Mutational analysis of a minibinder against a DUF3599 family protein

The target is a DUF3599 family protein from an unclassified Exiguobacterium, possibly a single domain of it.

Target sequence: MAFEEMLSDRCTIKRQIPLEPSYDDYGNPVTETTLGTIATNVPCYMVRKTHDLIQSTSYQTLRENWKVTFPIDADVQVNDILIIDDMELVAGTPRNVKDHHLSVFATQDIAL

Starting binder sequence: DDEDVKEILKAIDEFQKEFGVSEEDVRNMFRILRDFLKKLRKPGSANGRTAKRFMDALLNYLQDQFSDVDDDVVEDLMFEMFGYLAALEERRRD

Computed backbone of the complex, before any changes:
């Protein structure tokens, strides 16, 4: 019945968050970050979209493109790490779909 | 009733404009989704894998039935229609 019951995947959201600030001997800020867990078991729905082959003189990368649908109130930001079914995806900018849900394109780069 | 019908017809017009989809496709998708929701049991503790399989099958079916519509548009429309249908059930009209 409820919209969130149709979201059959579960996501763990991780984000680089700053640790307490510190300063070096010259008074310059030294900011360290850590990969923190923002939320767990967030309902979502993931589908595979397309892939792109990215070539350079030294290597090839297969970019898998995914679309992940979240409830409108999910705390997803660009560059978050989305962990779904043991895959780690890098979130693009979430798109608000008519105030009903978020649509997030996310990528996984695989070295060939 | 008559007010529910008017609400649904208005929503069909809005979905056509928002997603660039024909009235026939919107009406057919609404019918399919309402039929699916009527058949769907809500045990409150459903297995996530079973729900994923059902949603994957539904989305694939819709994408096949509406092959003239972009697959991303079908998916967005499906979830927005689900939200609309859930909200409609919670509203009362005198």
């Amino acid at each position: 019945m409820a919209f969130e019951e149709m979201l059959s995947d579960r996501c763990t959201i991780k984000r680089q968050i700053p640790l307490e600030p510190s300063y070096d001997d010259y008074g310059n800020p030294v900011t360290e970050t850590t990969l923190g867990t923002i939320a767990t078991n967030v309902p979502c729905y993931m589908v595979r979209k397309t892939h792109d082959l990215i070539q350079s003189t030294s290597y090839q990368t297969l970019r898998e493109n995914w679309k992940v649908t979240f409830p409108i109130d999910a705390d997803v930001q660009v560059n978050d790490i989305l962990i779904i079914d043991d895959m780690e995806l890098v979130a693009g900018t979430p798109r608000n779909v008519k105030d009903h849900h978020l649509s997030v394109f996310a990528t996984q780069d695989i070295a060939l | 009733d008559d007010e529910d019908v008017k609400e649904i017809l208005k929503a069909i017009d809005e979905f056509q404009k928002e997603f660039g989809v024909s009235e026939e496709d919107v009406r057919n998708m609404f019918r399919i989704l309402r039929d699916f929701l009527k058949k769907l049991r809500k045990p409150g503790s459903a297995n996530g894998r079973t729900a994923k399989r059902f949603m994957d099958a539904l989305l694939n079916y819709l994408q096949d039935q509406f092959s003239d519509v972009d697959d991303d548009v079908v998916e967005d429309l499906m979830f927005e229609m689900f939200g609309y249908l859930a909200a409609l059930e919670e509203r009362r009209r005198d």

All structures and effects described here are model predictions, untested by experiment.

Trial 1 introduces G48S, M55L and F79L into the template, meaning the best binder so far. G48 grazes target S8, M55 packs against target M6 and Y45, and F79 contacts target F3, L7, Y45 and T69. Under these mutations, predicted affinity falls, and they are dropped. The variant has no reliable pose, so contacts cannot explain the loss.

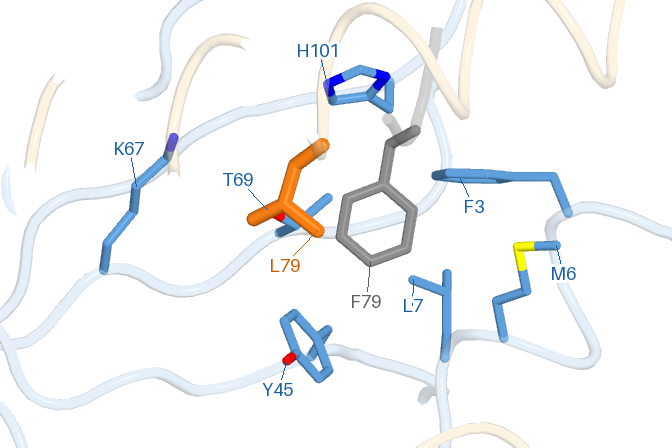
F79L near target F3, L7 and Y45, with the old side chain gray, the new one orange and target residues blue. Dashes in these pictures mark polar contacts in a single prediction; the text goes by what most predictions agree on, which may be fewer bonds.

Trial 2 combines L59M, D72S and F79V. L59 rests on target Y45, D72 forms a salt bridge with target K49, and F79 contacts target F3, L7, Y45 and T69. For binding, the set is predicted to be detrimental and is discarded. Again the binder cannot be placed with confidence, and no single mutation can be blamed.

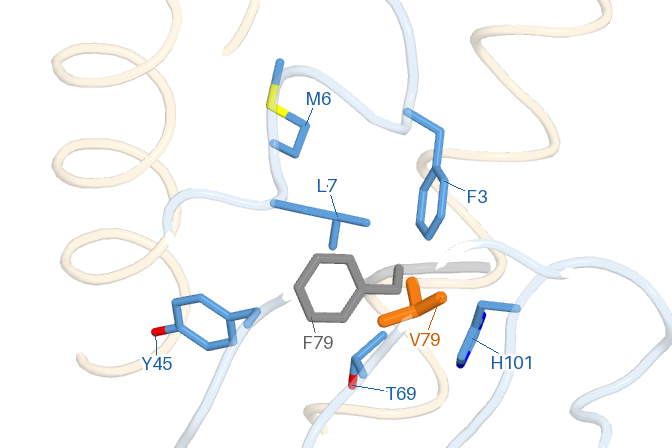
F79V, overlaid on the template's pose, near target F3, L7 and Y45.

Trial 3 pairs D1S, at the noncontacting N terminus, with A51I, where the helix 3 alanine just reaches target S8. Relative to the template, the pair strengthens the modelled association, and both are carried forward. I51 packs against target S8 while S1 stays free. The larger side chain may fill space at the interface edge, although the mutations are not tested separately.

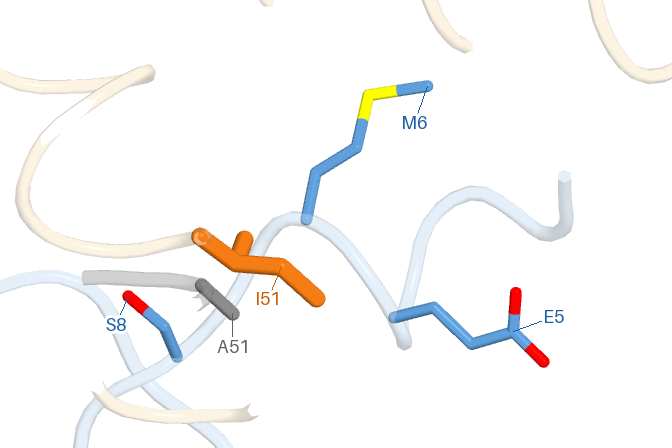
A51I beside target E5, M6 and S8.

Trial 4 makes E80M in helix 4, where the glutamate lies against target K98 and H100 without forming a salt bridge. Predicted affinity rises sharply, and M80 enters the template. It keeps both contacts, and binder D76 gains a hydrogen bond to target H101. Methionine probably supplies similar reach without the cost of partly burying an unpaired charge.

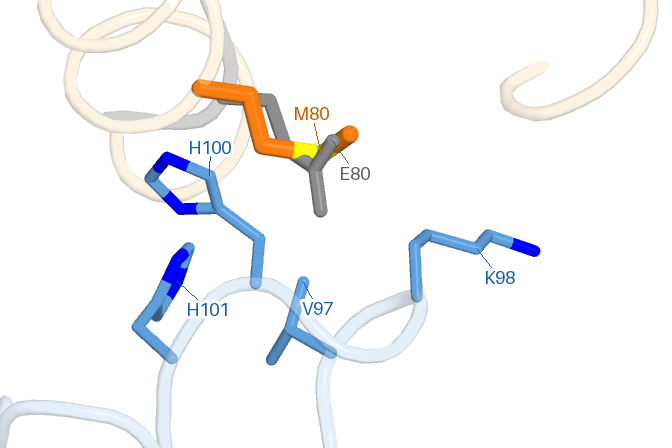
E80M among target V97, K98, H100 and H101.

Trial 5 makes D76Q. The aspartate forms salt bridges with target K67 and R95, hydrogen-bonds to H101 and touches V97. The mutation is predicted to be strongly detrimental and is rejected. Q76 retains only the contact with target V97, suggesting that this basic patch needs a negative charge that an amide cannot replace.

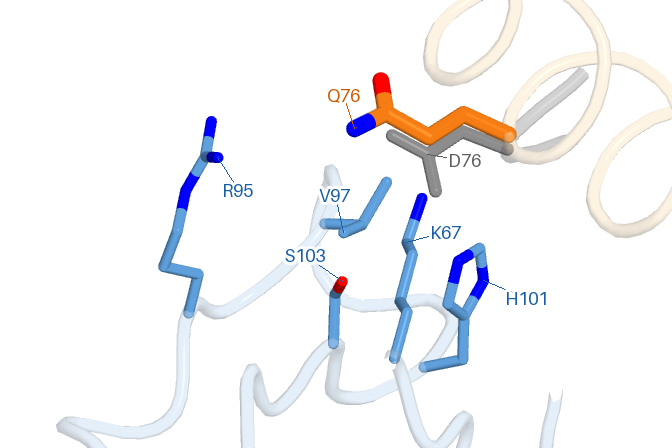
D76Q near target K67, R95, V97 and H101.

Trial 6 combines G48S, at the edge of target S8, with M55A, at the residue covering target M6 and Y45. The modelled association is essentially unaltered, and the template stays. A55 still touches both target residues, though the backbone hydrogen bond to Y45 is lost. The full length of methionine appears dispensable here.

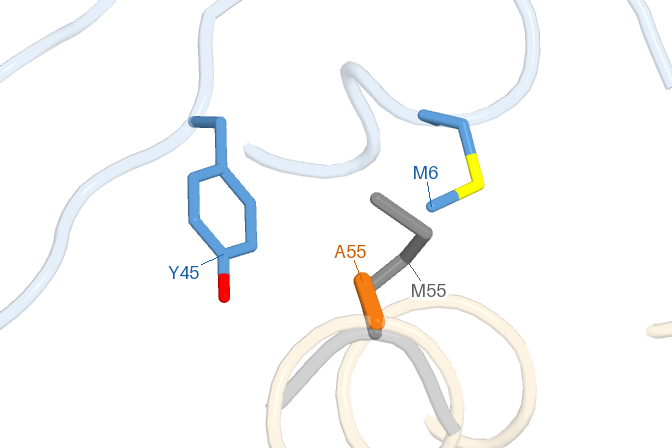
M55A beside target M6 and Y45.

Trial 7 pairs D4E, away from the interface, with K52R. K52 forms a salt bridge with target D9, packs against Y45 and hydrogen-bonds to the M46 backbone. Under this pair, computed affinity moves downward, and neither is kept. R52 preserves the salt bridge but loses the bond to target M46, and binder M55 loses its backbone bond to target Y45. The broader guanidinium group may fit less well, though D4E could contribute.

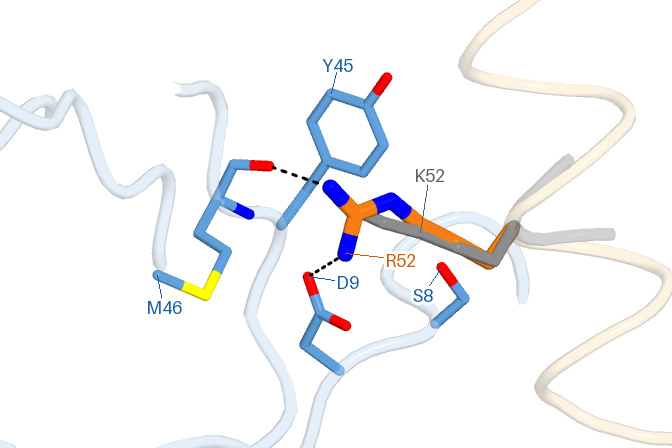
K52R near target S8, D9, Y45 and M46.

Trial 8 makes A57S, at a helix 3 position with no persistent target contact. For binding, it is predicted to be neutral and is not adopted. Serine makes no contact either, which probably explains the tolerance.

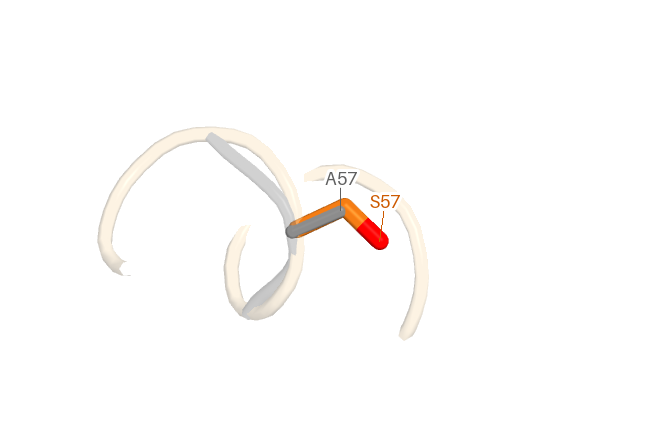
A57S, with no target residue close enough to draw.

Trial 9 combines D56V and M80A. D56 hydrogen-bonds to target Y45, and M80 lies against target K98 and H100. The modelled association weakens greatly, and both are discarded. V56 only brushes target Y45, A80 reaches only H100, and binder D76 loses its bond to target H101. Lost hydrogen bonding and reduced packing may both matter.

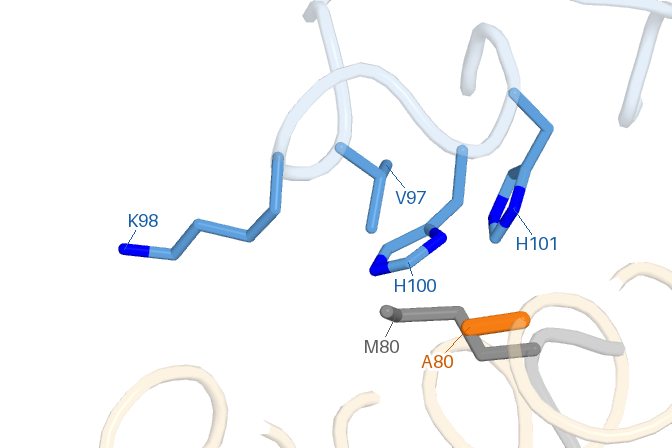
M80A near target V97, K98, H100 and H101.

Trial 10 makes M55W, at the methionine over target M6 and Y45. Predicted affinity declines, so M55 remains. Tryptophan touches the same residues, but the backbone bond to target Y45 disappears and binder I51 and K52 shift their packing. Because the alanine variant loses that bond without penalty, crowding by the indole is the likelier cause.

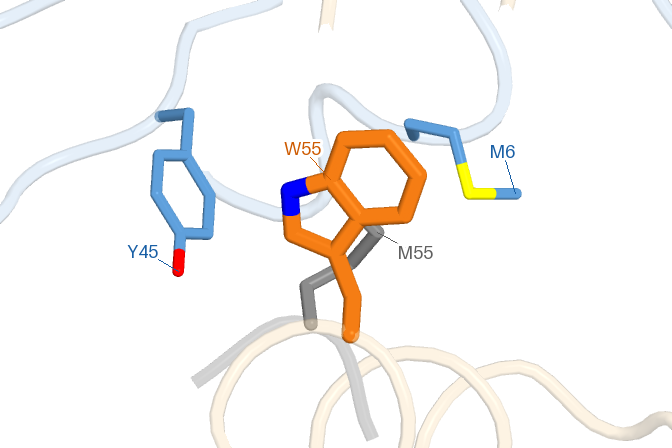
M55W beside target M6 and Y45.

Trial 11 introduces E75L, F79I and G83A along helix 4. E75 forms salt bridges with target K49 and K67, F79 contacts target F3, L7, Y45 and T69, and G83 barely reaches target F3 and H100. The set is predicted to be highly beneficial and becomes the template. L75 packs against target Y45, V47 and K67, I79 against F3, T69 and H101, and A83 against F3 and H100. Binder helix 1 also gains contacts with target V97, K98 and H100. Better nonpolar fit plausibly outweighs the lost salt bridges, but the gain belongs to the set as a whole.

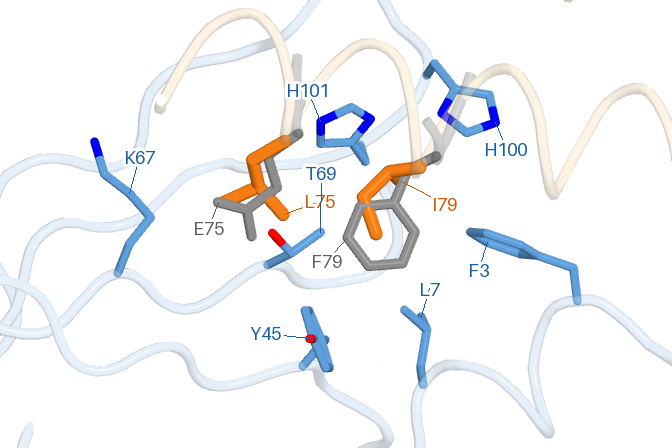
F79I and E75L near target F3, Y45, K67, T69 and H101.

Trial 12 combines G48S, M55L and L75N. G48 grazes target S8, M55 covers target M6 and Y45, and L75 contacts target Y45, V47 and K67. Relative to the template, the modelled association weakens, and the set is dropped. S48 and L55 keep the old contacts, whereas N75 touches only target K67. This suggests, without isolating the effect, that a polar side chain suits the Y45 and V47 surface poorly.

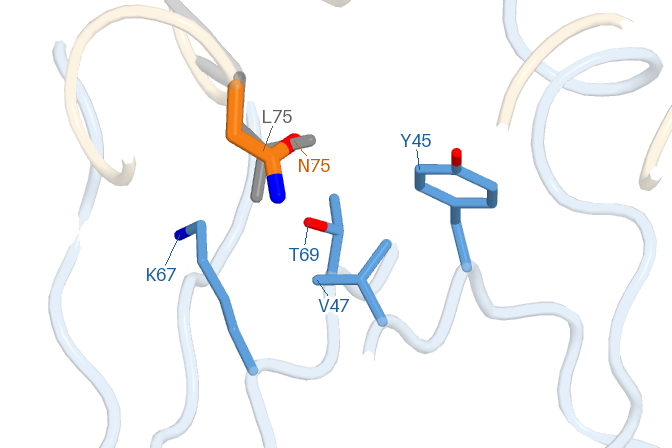
L75N near target Y45, V47 and K67.

Trial 13 combines E14V, L37K and M80T. E14 touches target K98, L37 rests on target M6, and M80 now spans target V97, H100 and H101. Computed affinity moves downward, and none is retained. V14 loses contact, K37 merely brushes target M1, and T80 reaches only H100. Each gives up packing, so the cost may be shared.

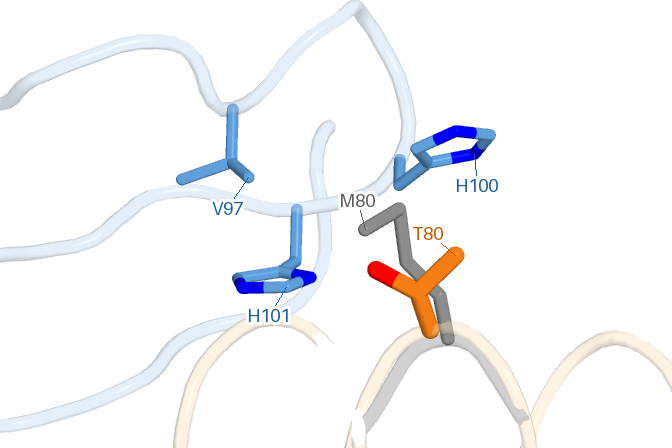
M80T near target V97, H100 and H101.

Trial 14 introduces E18P, L37F and A83E. E18 forms a salt bridge with target K98, L37 contacts target M6, and A83 sits against target F3 and H100. The combination is predicted to be detrimental and is rejected. The same partners remain in contact, but the salt bridge is gone. Proline may also distort helix 1, and E83 brings a charge against an aromatic surface.

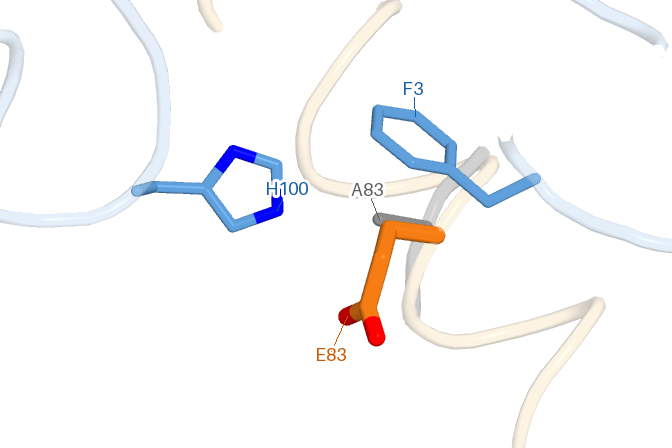
A83E beside target F3 and H100.

Trial 15 pairs I79Y with M80N. I79 contacts target F3, T69 and H101, and M80 contacts target V97, H100 and H101. The modelled association is much weaker, and the template stands. No dependable pose emerges, so any harm from adding polar groups at these packed positions remains conjecture.

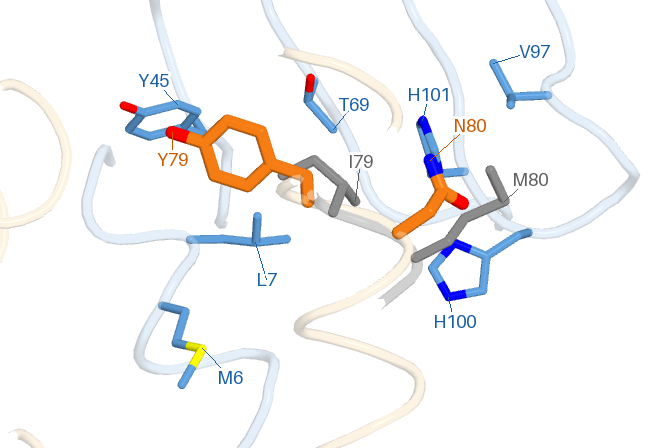
I79Y and M80N, overlaid on the template's pose, near target Y45, T69, V97, H100 and H101.

Trial 16 combines I51H, D56M and D72W. I51 packs against target M1 and S8, D56 hydrogen-bonds to target Y45, and D72 forms salt bridges with target K49 and K67. Predicted affinity drops steeply, and all are discarded. H51 and M56 make only glancing contacts, while W72 lies against target K49, K67 and F105. The added aromatic packing apparently cannot offset the combined losses.

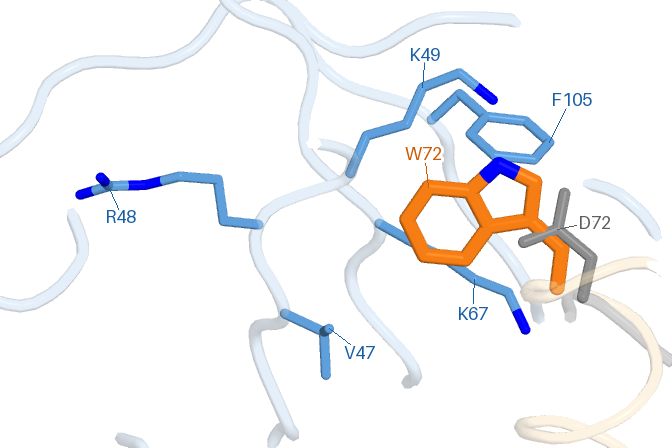
D72W near target K49, K67 and F105.

Trial 17 introduces L75Q, M80Q and A86S. L75 contacts target Y45, V47 and K67, M80 spans target V97, H100 and H101, and A86 touches target F3. For binding, the set is predicted to be strongly detrimental and is not kept. Q75 loses target Y45 and Q80 retains only H100, although S86 hydrogen-bonds to the target M1 backbone. Glutamine approaches methionine in length, so polarity may matter as well as reach.

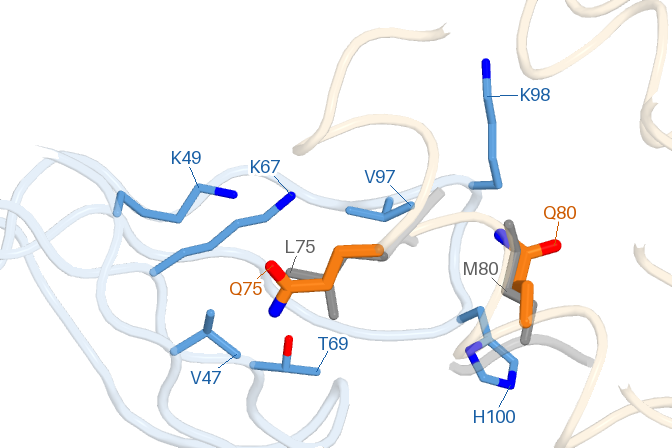
L75Q and M80Q near target V47, K67, V97 and H100.

Trial 18 makes L40Q, where the helix 2 leucine touches target M1. The modelled association is about the same, and L40 stays. Q40 loses that contact, while binder K52 gains a backbone hydrogen bond to target S8. Packing against the target's N terminus seems to contribute little.

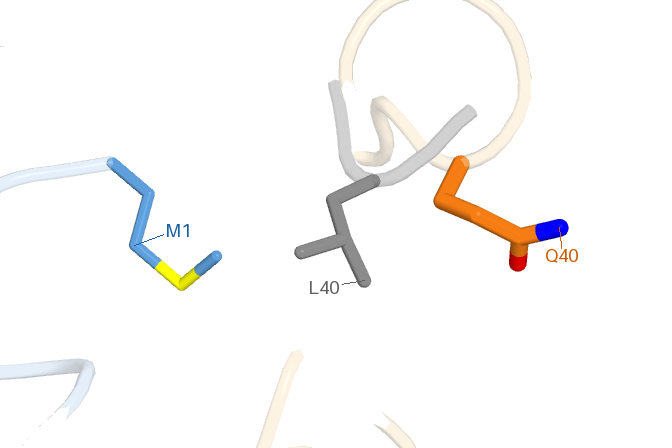
L40Q near target M1.

The best design is the trial 11 variant, which carries D1S, A51I, E75L, F79I, E80M and G83A. It has a confidently modelled interface and is predicted to bind far better than the starting design.

Final binder sequence: SDEDVKEILKAIDEFQKEFGVSEEDVRNMFRILRDFLKKLRKPGSANGRTIKRFMDALLNYLQDQFSDVDDDVVLDLMIMMFAYLAALEERRRD

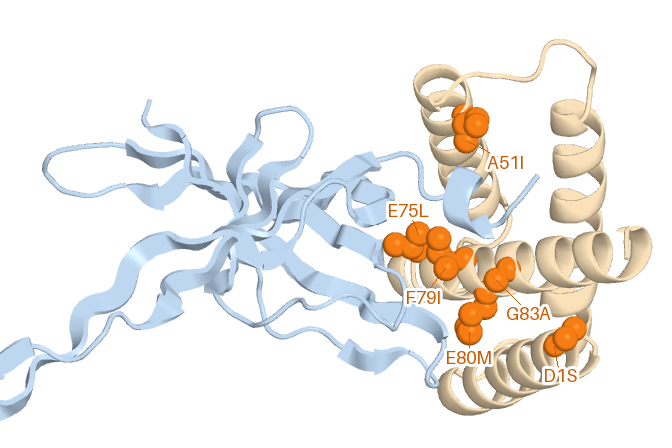
The final complex, with the target pale blue, the binder pale orange and side chains that differ from the start as orange spheres.

The predictions favor a binder whose helix 4 presents nonpolar side chains alongside well-placed acids. Binder M80 covers target V97, H100 and H101, and L75, I79 and A83, supported as a group, fit the surface around target Y45, V47, T69 and F3. Binder D76 supplies a negative charge near target R95 and H101, and D72, less directly tested, pairs with target K49 and K67. On helix 3, the models favor isoleucine at 51, lysine at 52 facing target D9 and M46, a small or flexible nonpolar residue at 55, and aspartate at 56 bonding to target Y45. Binder positions 40 and 57 appear tolerant. The clearest changes to avoid are removing the charge at 76 and placing tryptophan at 55. Polar replacements at 75 and polar or short ones at 80 also look unfavorable, although that evidence comes mostly from combined mutations.